Researcher: The target is tRNA-adenosine deaminase from Leptonema illini. What is the site like?
Target: MSKIEYPASPPDWICERLLLEAERAAQNDEIPIAAGLYRYDGDASWQEISVAANATITRKDPLAHAEMLVIDEARRGLNLEYLNGFVLVSTLEPCLYCTGALLLTRIDAVYYFARSDKGIRLCDAMDLSLTHKARGEKAGSSNHHPEILPVDSMAERSALLLERFFKQKRQG
Starting minibinder: GFRELMKEYLANPNDDTREAVLQKAKEEGMPKREFIVMLNMILLVLKILGFEDSKAARQVREMLKELQ

Computed backbone of the complex, before any changes:
Amino acid sequence: MSKIEYPASPPDWICERLLLEAERAAQNDEIPIAAGLYRYDGDASWQEISVAANATITRKDPLAHAEMLVIDEARRGLNLEYLNGFVLVSTLEPCLYCTGALLLTRIDAVYYFARSDKGIRLCDAMDLSLTHKARGEKAGSSNHHPEILPVDSMAERSALLLERFFKQKRQG
Amino acid sequence: GFRELMKEYLANPNDDTREAVLQKAKEEGMPKREFIVMLNMILLVLKILGFEDSKAARQVREMLKELQ
């Protein structure tokens, strides 16, 4: 049984595509966050399944996070209950809402560019799980743990886009 | 900041870490509704991870009762 080893970063074309989608979201007065769902089978081949930008402002829907939109589009488009074998790439560390969805859909791995200092997010949830296991607290019988991979090379660019967007909103 | 204090509380729930989180939320002017939503999201994720009966989950439920 072979285990897929995820590279430290998605290829540049994915990273640049997602930043472009986030930039386009900002141009439309939307929070500049984008995500994509990809299939990666361990041979350096990446298949793009879905891409979406945040739409919470434009749709007036607080649940329309980029991560949720790509998950929903992929599951509907492929008629899938679970997303084993798929990788999420997001320009921002998923929030707890999206983290729950990623866990429930059994995503194999999550890449993210920027972190947020606001609130508890994906990495905190995973750290908490590891801490509970280290203390011998029993987990439920069916625990899915995606691999979590920060894309350090993209972090600053993604964070600056968010900072500029919110600075402009405060001034306007 | 708040994220680190919340992380410490969830990892080691006790009266001191609990009070530190509550005080920091007040200092940062976090709306009560936003804080309640975050706590409920934490409970949901703990349940999905299989830790709904953990000390952290019980403490968050108690904090929610006090806020609601």

Modeller: It combines a hydrophobic helical patch, including Leu96, Leu103 and Leu128, with polar loops. Residues numbered above 90 are the target's; lower numbers are the binder's. Every structure and binding effect here, however plausible, is computed rather than measured.

Researcher: Does changing leucine 10 and methionine 38 to phenylalanine lose affinity?

Modeller: Yes, a loss is predicted. In the parent, the best design so far, Leu10 rests on the target's Leu128, while Met38 grazes Leu96, Gly119 and Ile120. The variant has no reliable pose; perhaps one ring or both are too bulky.

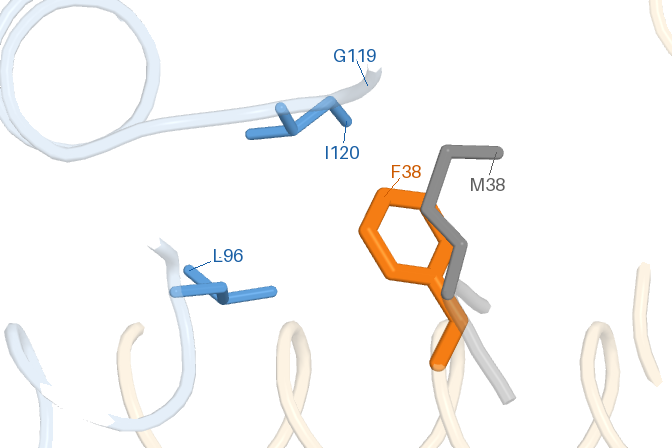
Methionine 38 to phenylalanine near Leu96, Gly119 and Ile120, with old side chains gray, new ones orange and target residues blue. Only one of the repeated predictions is pictured each time, with dashes for its possible hydrogen bonds; the description keeps to bonds found in a majority of the models.

Researcher: Describe binding with methionine 38 to glutamine and methionine 41 to leucine.

Modeller: It is predicted to be tighter. In helix 3, Gln38 meets Gly119 and hydrogen-bonds to Ile120's backbone, while Leu41 keeps methionine's contacts with Leu96 and Tyr97. An amide plausibly suits that exposed backbone, though either substitution could be responsible. This becomes the parent.

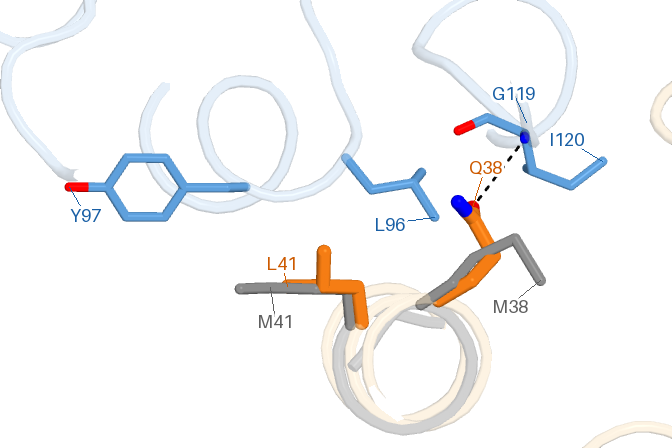
Glutamine 38 and leucine 41 with Leu96, Tyr97, Gly119 and Ile120.

Researcher: Might valine 45 to arginine with leucine 49 to phenylalanine bind more poorly?

Modeller: Yes, far poorer binding is expected. Val45 lies against Leu96, and Leu49 against Leu103 and Ser129. No dependable pose emerges, possibly because charge or extra bulk disrupts this hydrophobic core.

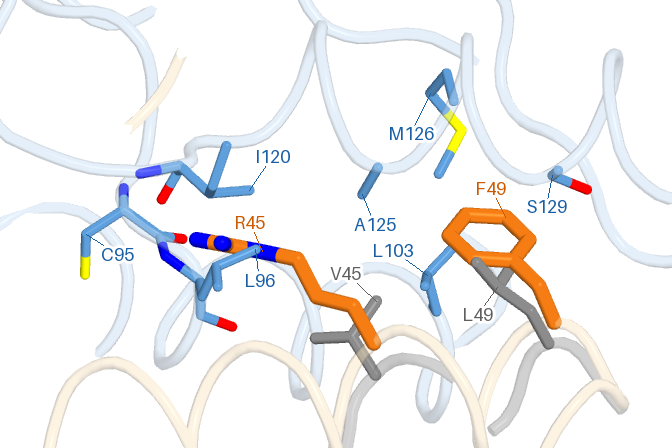
Arginine 45 and phenylalanine 49, laid onto the parent's pose, near Leu96, Leu103 and Ser129.

Researcher: Does alanine 11 to lysine with alanine 56 to threonine outperform the parent?

Modeller: Yes, in the predictions. Lys11, in helix 1, keeps the backbone hydrogen bond to Arg135 and adds a salt bridge to Asp127. Thr56, in helix 4, hydrogen-bonds to His132, which alanine only brushed. Both seem to supply polar partners at the rim, and both carry forward.

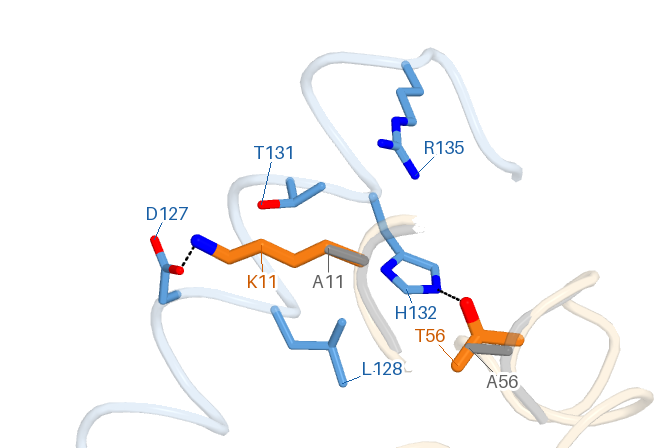
Lysine 11 and threonine 56 with Asp127, His132 and Arg135.

Researcher: Is lysine 11 to glutamate with isoleucine 48 to leucine a gain-of-affinity change?

Modeller: No, predicted affinity falls. Glu11 forfeits the salt bridge and brings a like charge toward Asp127. Leu48 touches Gly100, Leu103 and Leu104 as isoleucine did, so the charge reversal is the likelier, though unproven, cause.

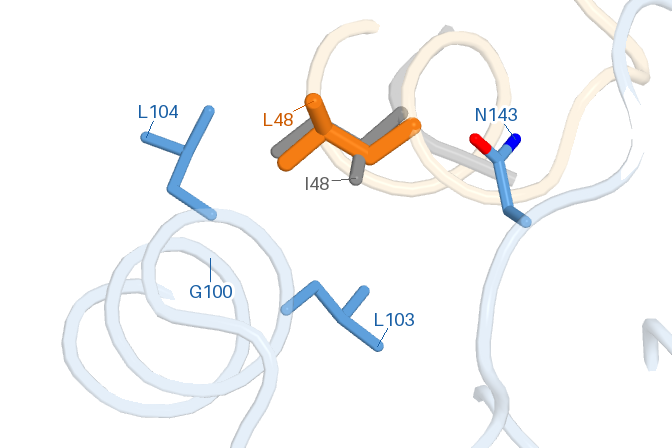
Isoleucine 48 to leucine beside Gly100, Leu103 and Leu104.

Researcher: Do leucine 46 to alanine and isoleucine 48 to phenylalanine cost affinity?

Modeller: Yes, as modelled. Alanine cannot reach Leu128 as Leu46 did, probably leaving a gap. Phe48's larger ring finds only isoleucine's existing partners.

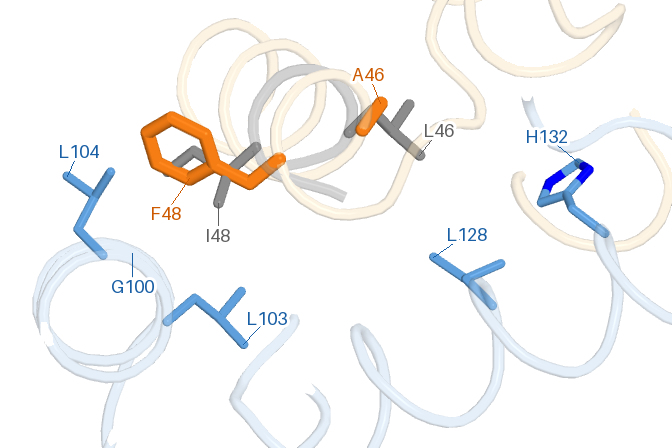
Alanine 46 and phenylalanine 48 with Gly100, Leu103, Leu104 and Leu128.

Researcher: How does valine 45 to phenylalanine with leucine 49 to asparagine compare?

Modeller: Predicted binding is far weaker, with no convincing pose. A ring may crowd Leu96, and asparagine is a poor substitute for leucine against Leu103 and Met126.

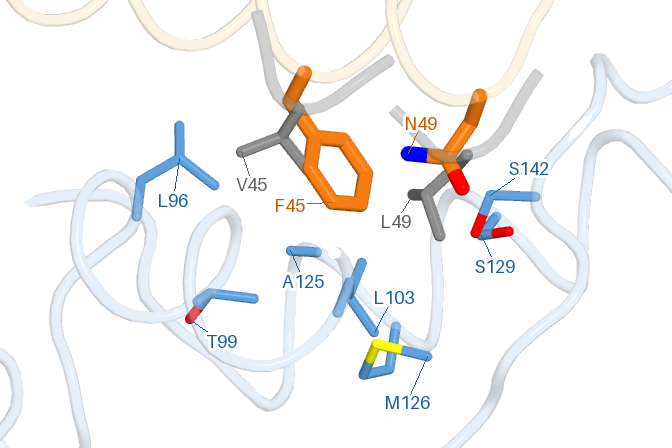
Phenylalanine 45 and asparagine 49 near Leu96, Leu103 and Met126.

Researcher: Would glutamine 38 to methionine with isoleucine 48 to valine weaken binding?

Modeller: Yes, that is expected. Methionine gives up the hydrogen bond to Ile120's backbone, and the shorter Val48 loses Gly100. The Lys11 salt bridge also disappears, so several losses may contribute.

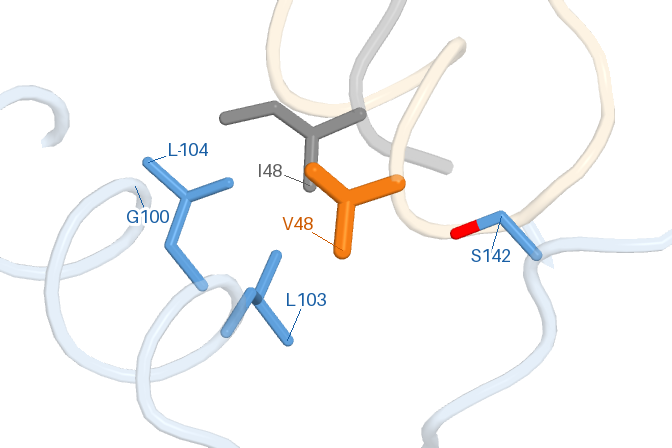
Isoleucine 48 to valine beside Gly100, Leu103 and Leu104.

Researcher: Does glutamine 38 to tyrosine with leucine 49 to glutamate beat the parent?

Modeller: No, it is predicted to underperform badly. Tyr38 trades the backbone bond for contact with Leu96 and Gly119. Glu49 hydrogen-bonds to Ser129 and His145 but leaves Met126, and Val45 loses Leu96. Those bonds probably cannot repay burying a charge.

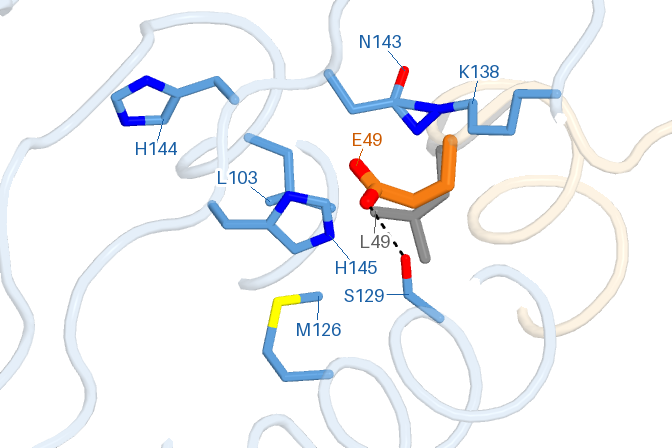
Leucine 49 to glutamate among Leu103, Met126, Ser129 and His145.

Researcher: Do glycine 50 to histidine and phenylalanine 51 to asparagine raise affinity?

Modeller: No, computed affinity drops sharply. In this binder loop, His50 loses glycine's backbone hydrogen bond to Gly140. Phe51 spanned Ser129, His132 and Glu137 through Ala139, whereas asparagine retains only His132. The loop may need glycine's flexibility, the ring's breadth, or both.

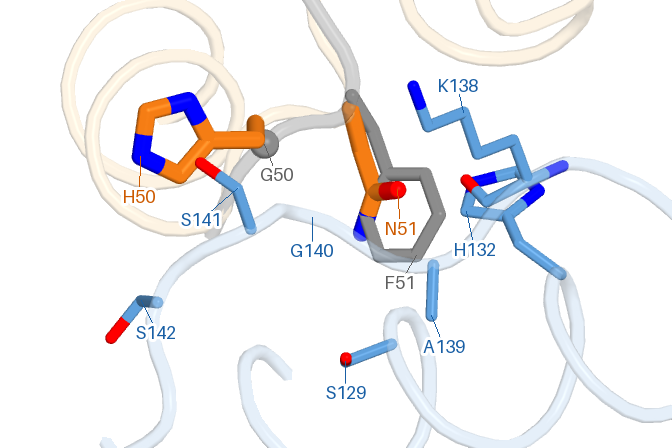
Histidine 50 and asparagine 51 with His132, Ala139 and Gly140.

Researcher: Is affinity lost with phenylalanine 2 to leucine and arginine 3 to alanine?

Modeller: Yes, by prediction. Neither residue at position 2 makes lasting contact here. Arg3, however, forms salt bridges with Glu93 and Asp124 and hydrogen-bonds to the Ser116 and Gly119 backbones. Alanine does none of this, which likely explains the decline.

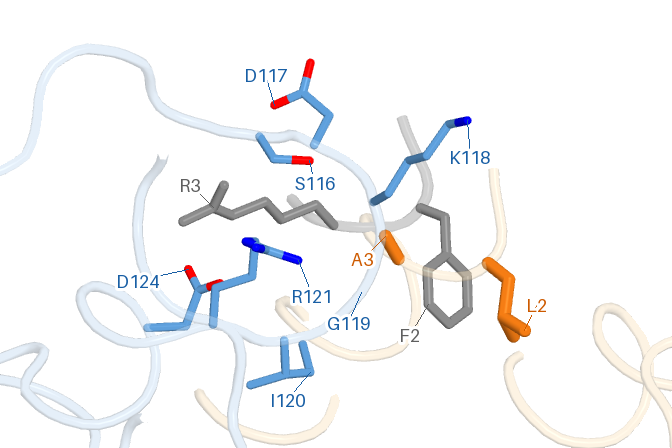
Leucine 2 and alanine 3 near Ser116, Gly119 and Asp124.

Researcher: Describe binding with arginine 3 to isoleucine and leucine 49 to glutamate.

Modeller: It is modelled as much weaker. Ile3 touches only Gly119, abandoning arginine's polar network. Glu49 again bonds to Ser129 and His145 while Val45 loses Leu96. Both glutamate variants fare very badly, which implicates that charge without isolating it.

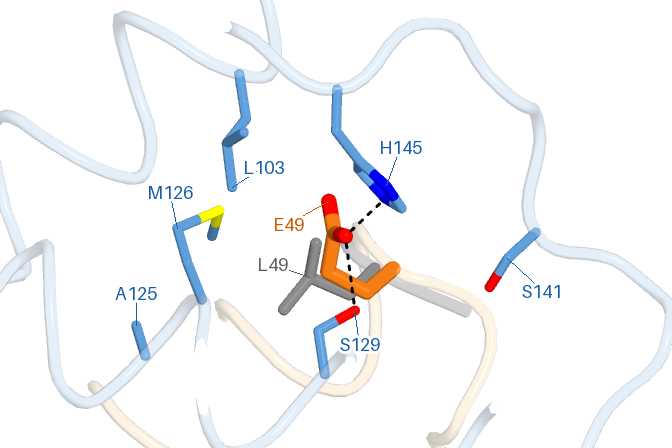
Leucine 49 to glutamate near Leu103, Ser129 and His145.

Researcher: Might changing phenylalanine 51 and serine 54 to tyrosine give poorer binding?

Modeller: No, better binding is expected. Tyr51 keeps a ring against Ser129, His132 and Ala139. Tyr54 covers His132 and Glu137, which serine hardly reached, and hydrogen-bonds to Lys138's backbone. That may outweigh Thr56 losing His132. This is the new parent.

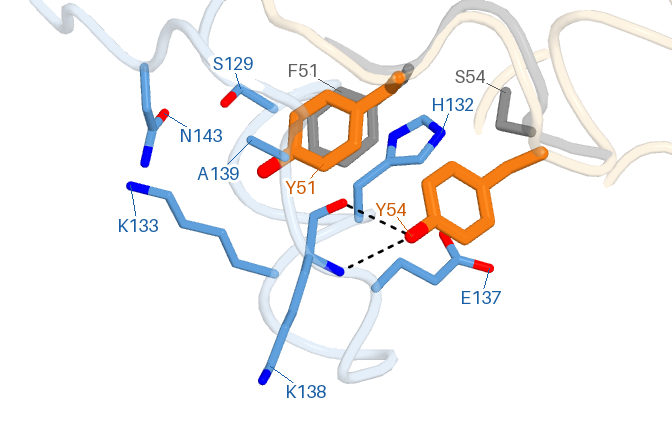
Tyrosines 51 and 54 with Ser129, His132, Glu137 and Lys138.

Researcher: Does isoleucine 42 to valine with leucine 44 to tyrosine outperform it?

Modeller: Yes, computationally. Val42 retreats from Ile120, but where Leu44 had no stable contact, tyrosine lies against Tyr97 and Gly100 and hydrogen-bonds to Tyr97's backbone. Extending helix 3's footprint is the likely benefit. Both substitutions are kept.

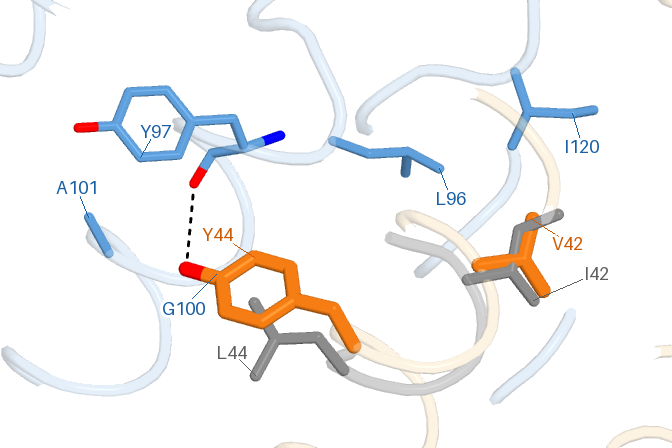
Valine 42 and tyrosine 44 with Tyr97, Gly100 and Ile120.

Researcher: Is tyrosine 44 to leucine with tyrosine 54 to asparagine an affinity gain?

Modeller: No, a reduction is predicted. Leu44 lets go of Tyr97 and Gly100. Asn54 hydrogen-bonds to His132 and Glu137 but loses the ring's packing and the Lys138 bond, suggesting that aromatic coverage matters at one or both positions.

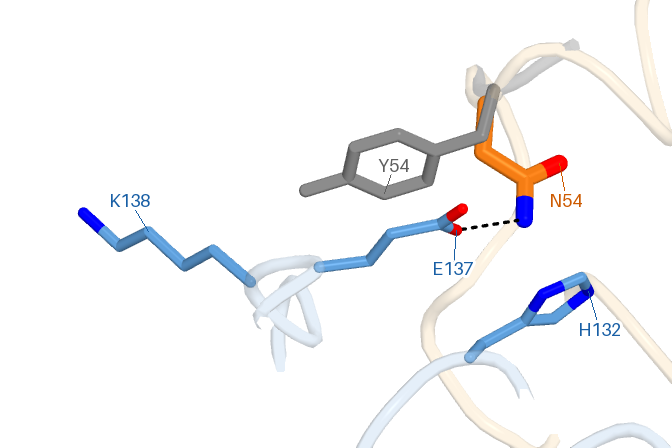
Tyrosine 54 to asparagine beside His132, Glu137 and Lys138.

Researcher: Do glutamate 8 to alanine and arginine 58 to lysine lose affinity?

Modeller: No, predicted affinity is about the same. Neither position engages the target steadily, before or after. Tyr44's backbone bond drops out without evident cost, and the parent stays.

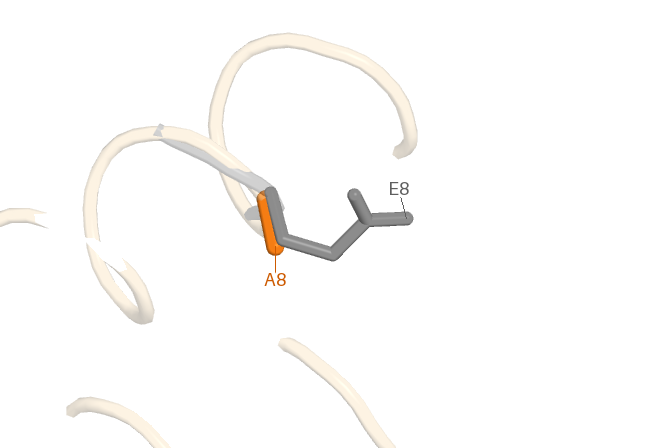
Glutamate 8 to alanine, with no target residue close enough to draw.

Researcher: Which design is best overall?

Modeller: The one from the step introducing Val42 and Tyr44, which also carries Lys11, Gln38, Leu41, Tyr51, Tyr54 and Thr56. It is predicted to bind far better than the start, with a confidently modelled interface.
Final design: GFRELMKEYLKNPNDDTREAVLQKAKEEGMPKREFIVQLNLVLYVLKILGYEDYKTARQVREMLKELQ

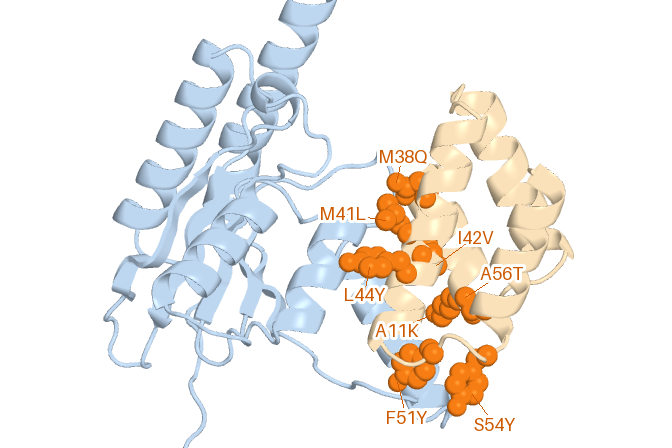
The final complex, target pale blue and binder pale orange, with side chains that differ from the start as orange spheres.

Researcher: What does this target want from a binder?

Modeller: The predictions favor an aliphatic core on helix 3: Leu41 and Val45 on the target's Leu96, Leu46 on Leu128, and Ile48 and Leu49 on Leu103. Around it, they favor Arg3 for Glu93 and Asp124, Gln38 for Ile120's backbone, Gly50 against Gly140, and aromatic rings at 44, 51 and 54, with tyrosine at 44 and 54 able to reach target backbone. Lys11 and Thr56 are less certain, since their side-chain contacts do not persist.

Substitutions came in pairs, so individual blame is tentative, but the predictions argue against charge or rings at 45 and 49, a polar residue at 49, shrinking 46 or 48, an acid near Asp127, and stripping away Arg3 or the ring at 51.